Editing a nanobody against a RelE/StbE family toxin

The target is a bacterial addiction module toxin of the RelE/StbE family.

Target sequence: MEVAFSKSFKKEFSKRIKSTPSEKEFWTKLEIFIADPFHQLLKTHKLSGKLKGLWSFSVEYDVRVIFYITKDKPKKAVFVDIGTHHEVY

Starting nanobody, numbered sequentially along the chain: QVQLVESGGGLVQAGGSLRLSCAASGYTSSILLTGWFRQAPGKEREGVAAMGPRTDYTLYADSVKGRFTISRDKGKNTVYLQMDSLKPEDTATYYCAAIRLSGVFHLKTHWGQGTQVTVSS

Backbone model:
């Protein structure tokens, strides 16, 4: 899966994740996501309500990445947010 | 800034075995995923197997499951593809590829030159 990072994702990563224990876990889960975005460990799922059309995968307990998948060929996953449940929902 | 060198290809009879190697050099600490692809003449390039440096997760194409094994040398930047029970349909050019992080949130794919595998019936 090709991955792109939005400006908003980079901003929130720097604010919430950079230089925390979650940063290491993010890079580990990114490795899995690039290989298999629907790997069981990621708990990837579609979102509903105001976030309809977006997806979520788990970095660790309570920390998630929010992304969408483009209609391009090849498809890309565009990461748009990262943080705890309360931060991203 | 990452260079990949494949080796281990050749001619083998059906049912035989080969071991491919992919030695990575340069900024190898930035590699997120290393994998093997193959392309037969007149066919599209297809993924064969992949693994990463941080996890034990491995991914295989259905056509090679149970016959091919991807592994890595923990002390070196080398990834292997063990190919057993080879079939004529496995005949292709095999490419090593690595996805790396080249700066802040920039992913780049590097390709090796390819190594030929020919399986005779």
């Amino acid at each position: 899966m090709e991955v792109a990072f939005s400006k908003s994702f980079k901003k929130e990563f720097s604010k919430r994740i950079k230089s925390t224990p979650s940063e290491k876990e993010f890079w580990t889960k990114l490795e899995i996501f690039i290989a298999d975005p629907f790997h069981q460990l990621l708990k990837t799922h579609k979102l509903s309500g105001k976030l309809k059309g977006l997806w979520s995968f788990s970095v660790e307990y309570d920390v998630r990445v929010i992304f969408y998948i483009t209609k391009d060929k090849p498809k890309k996953a565009v990461f748009v947010d990262i943080g705890t449940h309360h931060e991203v929902y | 800034q990452v260079q990949l060198v494949e080796s281990g290809g050749g001619l083998v009879q059906a049912g035989g075995s080969l071991r491919l190697s992919c030695a990575a050099s340069g900024y190898t600490s930035s590699i997120l995923l290393t994998g093997w692809f193959r392309q037969a003449p007149g066919k599209e390039r297809e993924g064969v197997a992949a693994m990463g440096p941080r996890t034990d997760y491995t991914l295989y194409a259905d056509s090679v499951k149970g016959r091919f094994t991807i592994s890595r040398d923990k002390g070196k930047n080398t990834v292997y593809l063990q190919m057993d029970s080879l079939k004529p349909e496995d005949t292709a050019t095999y490419y090593c590829a690595a996805i790396r992080l080249s700066g802040v949130f920039h992913l780049k794919t590097h390709w090796g030159q390819g190594t030929q595998v020919t399986v005779s019936s």

All structures and binding outcomes here are computed predictions, not experimental measurements.

Trial 1 changes the binder's Leu33 to Phe in CDR1, Gly52 to Arg in CDR2 and Leu101 to Met in CDR3. Predicted affinity falls below that of the template, the best design so far, which is currently the starting nanobody. The edits add an aromatic ring, a positive charge and a more flexible hydrophobic chain. Neither design has a reliable placement on the target, so contacts cannot explain the loss.

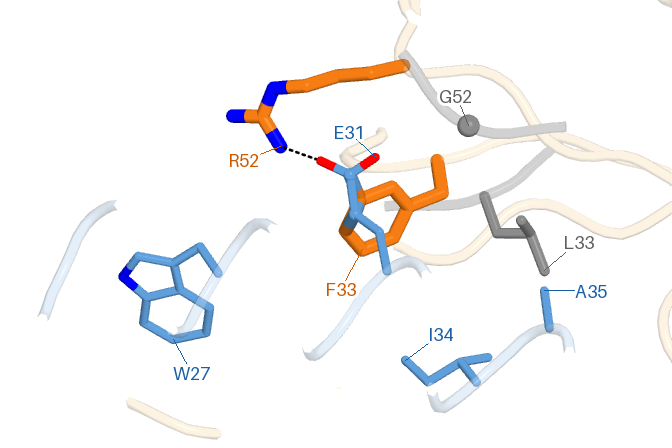
Leu33 to Phe and Gly52 to Arg, with old side chains gray, new ones orange, and target Trp27, Glu31, Ile34 and Ala35 blue. Throughout, dashed lines are the polar contacts of just the one model drawn; only those that persist from model to model count as bonds in the text.

Trial 2 changes Gly52 to Leu and Tyr57 to Ile, both in the binder's CDR2. Modelled binding holds about steady. The loop gains two aliphatic side chains and loses an aromatic one, but its position on the target remains uncertain. The template stays.

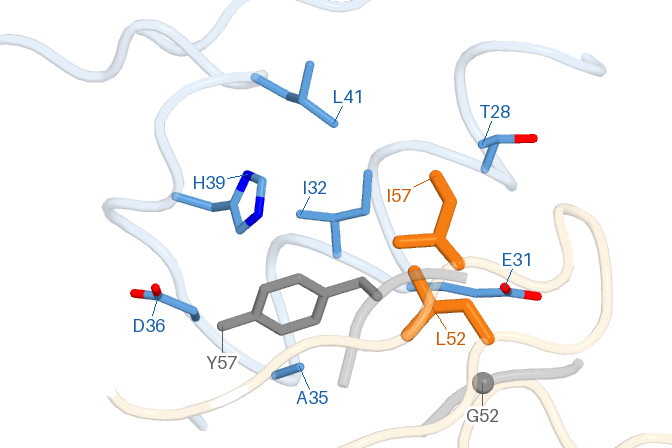
Tyr57 to Ile and Gly52 to Leu, with target Glu31, Ile32, Ala35 and His39.

Trial 3 changes Thr55 to Glu and Leu59 to Tyr in CDR2. The pair is expected to leave the complex about as strong as before. An added negative charge and a phenol ring yield no definite binding geometry, and neither edit is kept.

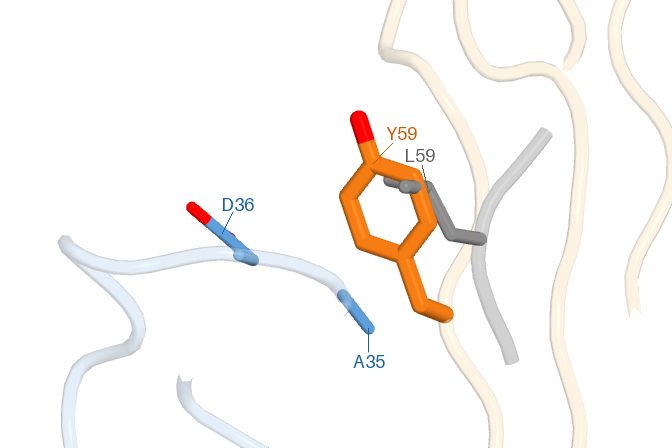
Leu59 to Tyr, with target Ala35 and Asp36.

Trial 4 changes Leu101 to Arg and Leu107 to Phe in CDR3. This likely makes a looser binder than the template. One leucine becomes charged and the other bulkier and more rigid, but there are no dependable contacts to show which matters.

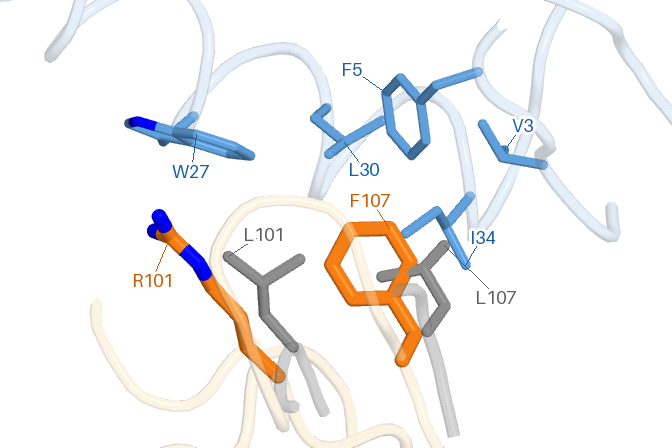
Leu107 to Phe and Leu101 to Arg, with target Val3, Phe5, Trp27, Leu30 and Ile34.

Trial 5 combines Leu33 to Thr in CDR1 with Leu101 to Asn and Leu107 to Phe in CDR3. The set is computed to be unfavorable for binding. Two leucines turn polar, which could remove useful hydrophobic surface, though the interface is too uncertain to confirm this.

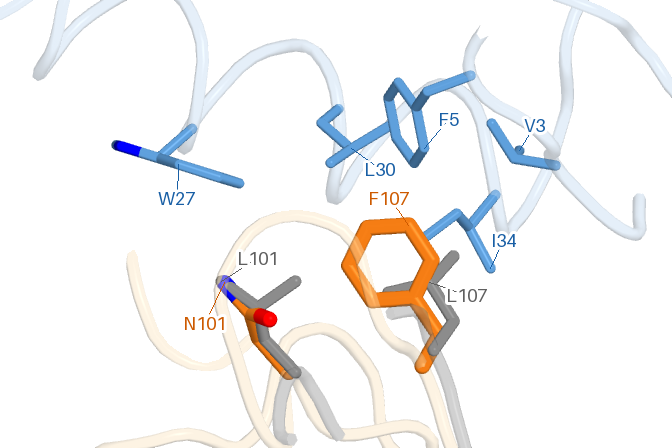
Leu107 to Phe and Leu101 to Asn, with target Val3, Phe5, Trp27, Leu30 and Ile34.

Trial 6 changes the binder's Leu33 to His and Leu101 to Tyr. The edits are predicted to be detrimental to binding. Both replace a branched aliphatic chain with a flat, more polar ring, and the binder again finds no convincing position.

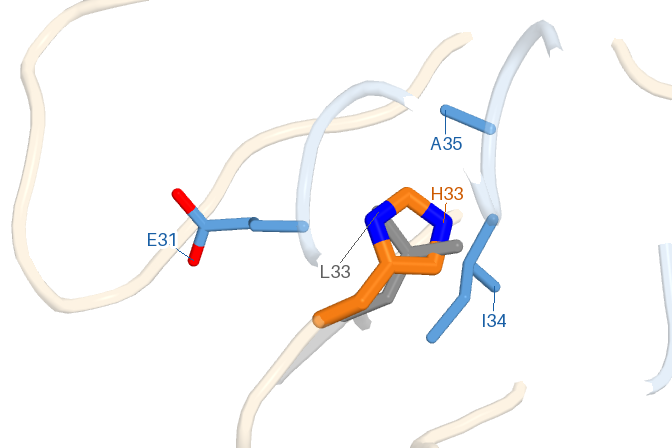
Leu33 to His, with target Glu31, Ile34 and Ala35.

Trial 7 changes Gly52 to His and Arg54 to Asn in CDR2. Predicted affinity is diminished against the template. The loop gives up a flexible glycine and a positive charge, but neither loss can be tied to a target contact.

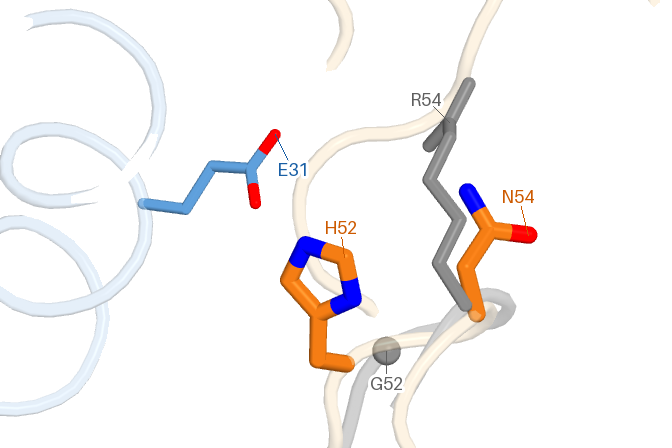
Arg54 to Asn and Gly52 to His, with target Glu31 and the old binder overlaid on the new pose.

Trial 8 changes Leu33 to Tyr in CDR1 and Tyr57 to Lys in CDR2. Modelled binding deteriorates, and the placement stays unresolved. Every replacement of binder Leu33 so far belongs to a losing design, which suggests that leucine suits the position, although it never changes alone.

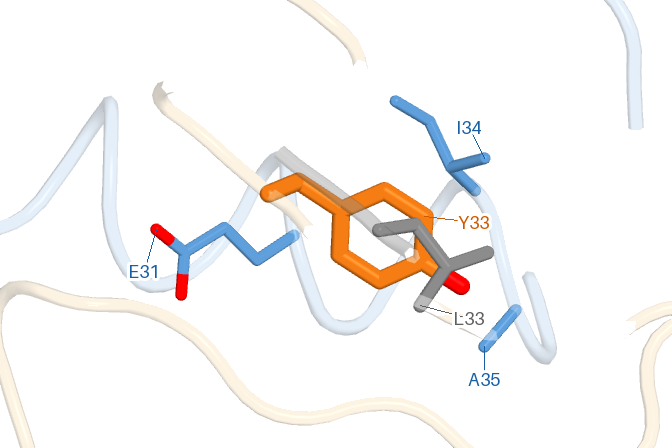
Leu33 to Tyr, with target Glu31, Ile34 and Ala35.

Trial 9 changes Arg54 to His and Tyr57 to His in CDR2, and Phe105 to Glu in CDR3. These are expected to weaken the complex. A carboxylate costs much more to bury than a phenyl ring, but without trustworthy contacts that is only a possible cause.

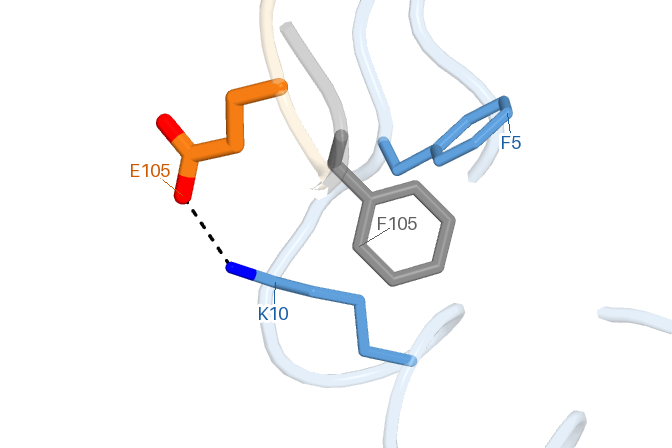
Phe105 to Glu, with target Phe5 and Lys10 and the old binder overlaid on the new pose.

Trial 10 changes Gly52 to Arg and Thr55 to Arg. The result is likely a looser binder. Two long, positive side chains now sit close together in CDR2, and the model gives no firm picture of what they meet.

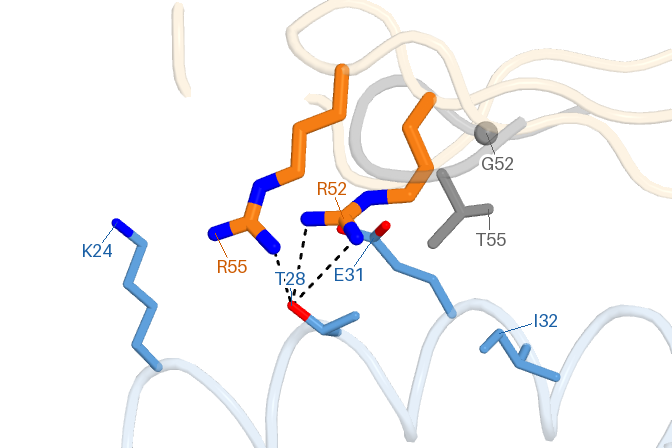
Gly52 to Arg and Thr55 to Arg, with target Lys24, Thr28, Glu31 and Ile32.

Trial 11 changes Phe105 to Asp and Leu107 to Gly in CDR3. The prediction is unfavorable for binding. Removing two large hydrophobic side chains plausibly leaves less surface to bury, though the binding geometry is undetermined. The starting nanobody remains the template.

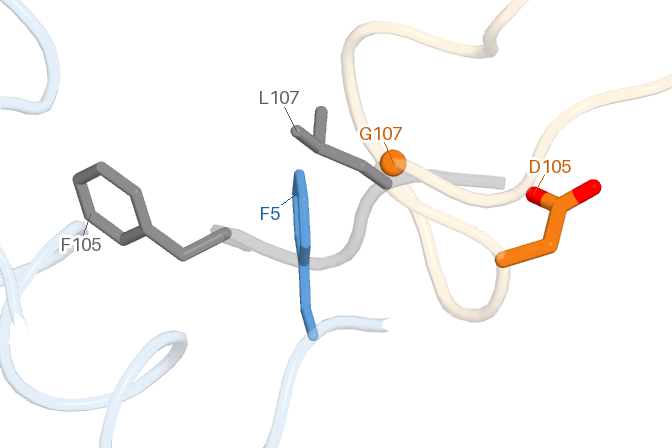
Phe105 to Asp and Leu107 to Gly, with target Phe5 and the old binder overlaid on the new pose.

Trial 12 changes Pro53 to Ser in CDR2 and Val104 to Glu in CDR3. The pair is predicted to benefit binding, and the binder now takes a well-defined position. The backbone of Ser53 hydrogen bonds to target Glu31, while Glu104 forms a salt bridge with target Lys18. Replacing proline frees a backbone NH and relaxes the loop, and glutamate supplies a charge that valine lacks. Either or both could anchor the binder. This design becomes the template.

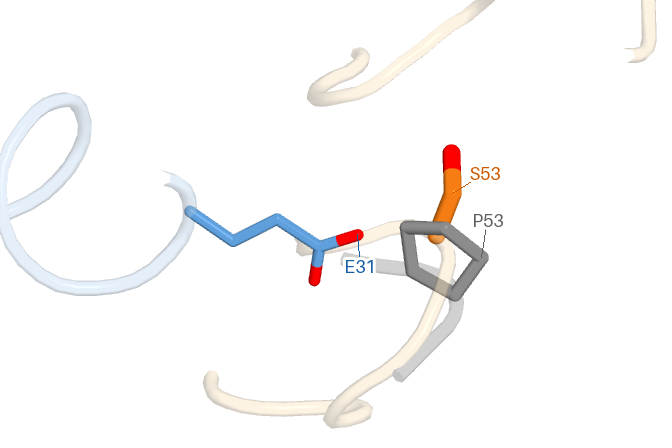
Pro53 to Ser, with target Glu31.

Trial 13 changes Arg54 to Tyr and Tyr57 to Ser in CDR2. Predicted affinity drops. In the template, Arg54 lies against target Glu31 and holds it with a salt bridge and a backbone hydrogen bond, while Tyr57 only grazes target Ile32 and His39. After the edits, the placement is uncertain again. Losing the charge pair seems the likelier cause, but the two effects are not separated.

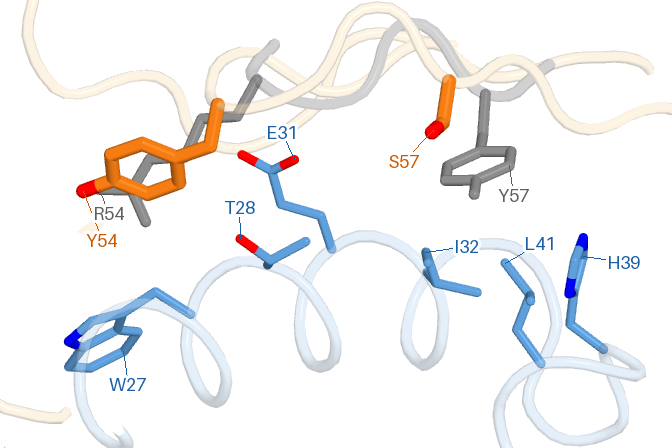
Arg54 to Tyr and Tyr57 to Ser, with target Trp27, Glu31, Ile32 and His39.

Trial 14 changes Thr55 to Tyr and Leu59 to Phe in CDR2. Modelled binding stays roughly level. Thr55 hydrogen bonds to target Glu31 through both backbone and side chain, whereas Tyr55 rests on target Thr28. Leu59 sits against target Ala35 and Asp36, whereas Phe59 just brushes Ala35. The new packing may offset what is lost. The template is unchanged.

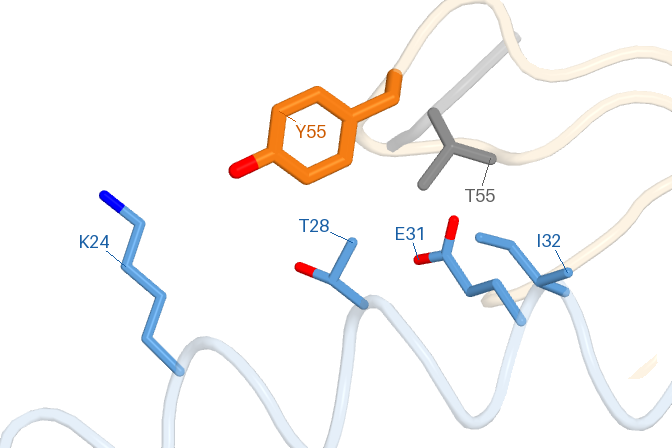
Thr55 to Tyr, with target Lys24, Thr28, Glu31 and Ile32.

Trial 15 changes Tyr57 to Asn and Leu59 to Arg in CDR2. The complex is expected to be about as stable as before. Asn57 replaces the tyrosine's glancing contacts with packing against target Ile32 and a hydrogen bond to target His39. Where Leu59 offers only packing, Arg59 hydrogen bonds to the backbone of target Ala35 and forms a salt bridge with target Asp36. Elsewhere, binder Leu107 loses target Val3. The new polar bonds may only repay that loss and the cost of displacing water. Neither edit is kept.

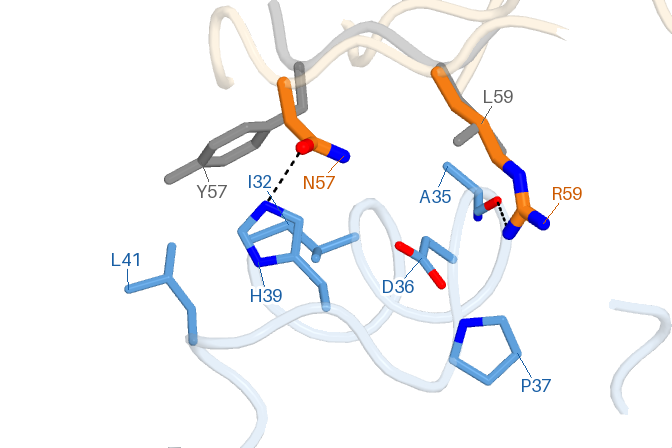
Tyr57 to Asn and Leu59 to Arg, with target Ile32, Ala35, Asp36 and His39.

Trial 16 changes Leu101 to Gln and His106 to Asn in CDR3. This likely makes a tighter binder. Gln101 lies against target Trp27 as the leucine does, and neither residue at binder position 106 has a lasting target contact. Binder Glu104 now sits near the like charge of target Glu23, and binder Leu107 loses its contact with target Val3. These contacts do not explain the gain. Both edits enter the template.

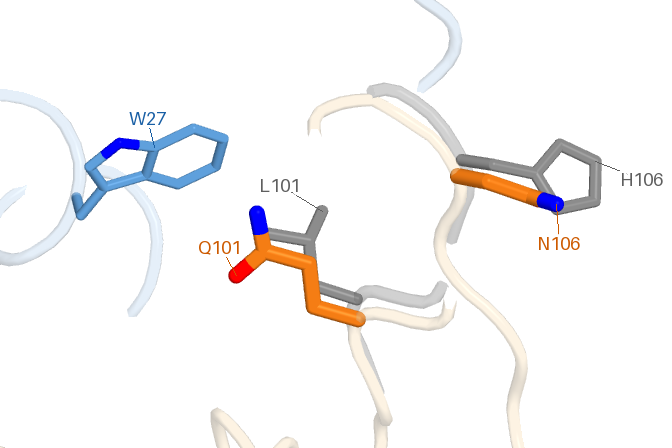
Leu101 to Gln and His106 to Asn, with target Trp27.

Trial 17 changes Thr55 to Ala, Tyr57 to Lys and Thr58 to Asn in CDR2. The set is computed to be strongly favorable for binding. Position 55 now hydrogen bonds to target Glu31 through its backbone instead of its side chain. Lys57 gives up the tyrosine's packing against target Ile32 and His39, and position 58 has no persistent contact before or after.

Nearby, binder Ser53 gains a side-chain hydrogen bond to target Glu31. Binder Arg54 and Glu104 both settle against target Trp27, while binder Leu33 loses target Ile34. The large gain may come from the loops reseating on this target helix, but no single edit can be credited. All three carry forward.

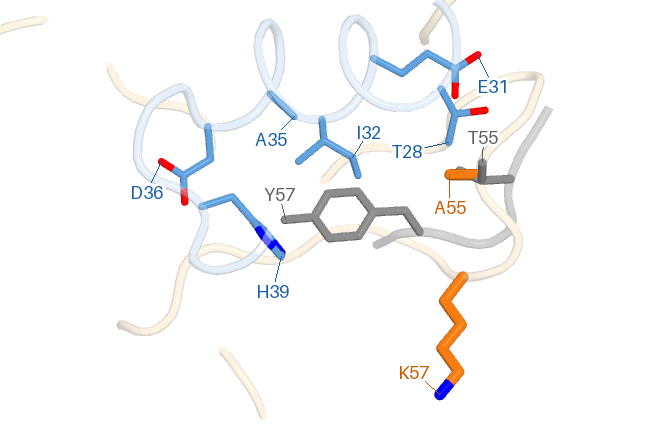
Thr55 to Ala and Tyr57 to Lys, with target Thr28, Glu31, Ile32 and His39.

Trial 18 changes Gly52 to Arg in CDR2 and Ile99 to Val in CDR3. The pair is predicted to be beneficial. Gly52 hardly reaches target Glu31, whereas Arg52 packs against it, bringing a complementary charge although no salt bridge appears. The smaller Val99 keeps the isoleucine's contact with target Ile34. Binder Glu44, in the framework, gains a salt bridge with target Lys75, and binder Thr109 meets target Glu2. In exchange, binder Ser53 loses its hydrogen bonds to target Glu31, and binder Arg54 leaves target Trp27.

Such scattered changes suggest a shift of the whole binder. Arg52 also appears in the losing trials 1 and 10, so any value it has may depend on the surrounding sequence. Both edits join the template.

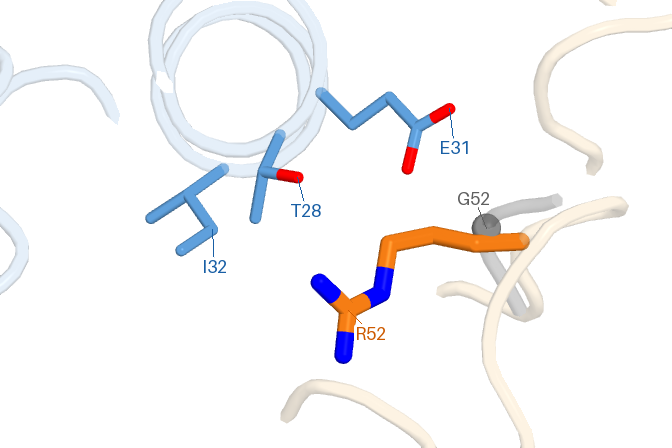
Gly52 to Arg, with target Thr28, Glu31 and Ile32.

Trial 19 changes the binder's Thr28 to Asn in CDR1 and Arg52 to Leu in CDR2. Predicted affinity declines. Binder position 28 has no stable contact in either form. Leu52 keeps the packing against target Glu31 and adds Ile32. The backbones of binder Ser53 and Arg54 bond to target Glu31, and Arg54 returns to target Trp27, but binder Leu59 loses target Ala35 and binder Thr109 loses target Glu2. Those losses, or the removal of a positive charge beside the target's glutamate, may outweigh the gains. The edits are dropped.

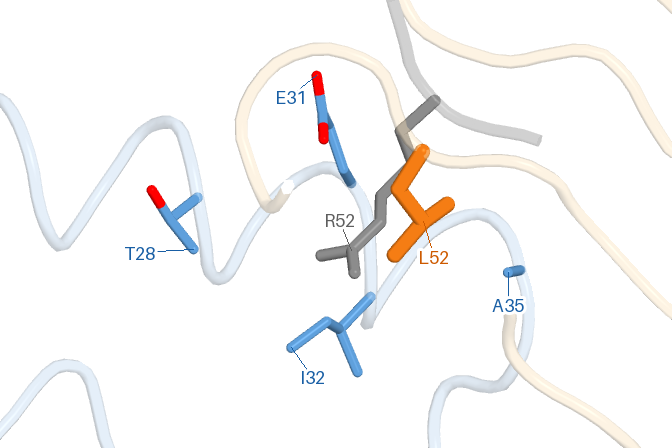
Arg52 to Leu, with target Thr28, Glu31, Ile32 and Ala35.

The best design is the template from trial 18, which has a confidently modelled interface and is predicted to bind far better than the start. It carries Gly52 to Arg, Pro53 to Ser, Thr55 to Ala, Tyr57 to Lys, Thr58 to Asn, Ile99 to Val, Leu101 to Gln, Val104 to Glu and His106 to Asn.

Final sequence: QVQLVESGGGLVQAGGSLRLSCAASGYTSSILLTGWFRQAPGKEREGVAAMRSRADKNLYADSVKGRFTISRDKGKNTVYLQMDSLKPEDTATYYCAAVRQSGEFNLKTHWGQGTQVTVSS

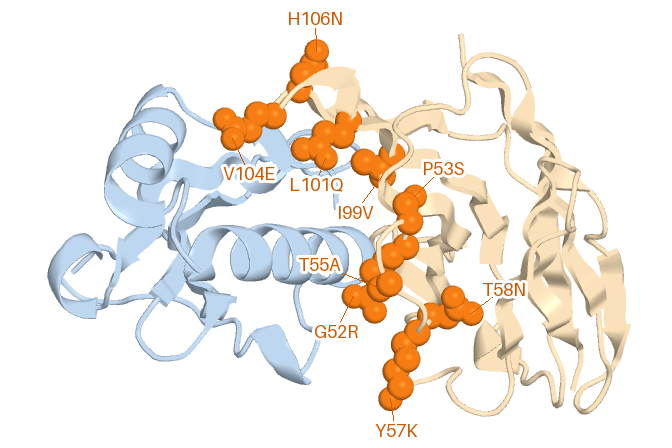
The whole final complex, with the target pale blue, the binder pale orange and side chains that differ from the start as orange spheres.

Against this target, the predictions favor a hydrophobic core in CDR3. Binder Phe105 nestles among target Phe5, Phe9, Lys10, Phe13 and Trp27, a largely aromatic patch suited to a phenyl ring. Binder Leu107 and Val99 add aliphatic contacts with target Phe5 and Ile34, respectively, and binder Thr109 touches target Glu2. Acidic side chains meet the target's loop lysines: binder Glu104 pairs with Lys18, despite the nearby target Glu23, and binder Glu44 with Lys73 and Lys75.

The other focus is the helix bearing target Glu31. Binder Leu32, Leu33 and Arg52 gather around that glutamate, while binder Leu59 covers target Ile32 and Ala35. The favored CDR2 has arginines at 52 and 54 and small residues at 53 and 55, although of these only Arg52 keeps a steady contact in the final model.

The predictions argue against an acid at binder position 105 and against replacing binder Leu33, Arg54 or Leu107, with the caution that all of these edits come in combinations. Larger rings at binder positions 55 and 59, or extra polar bonds from 57 and 59, bring no predicted gain.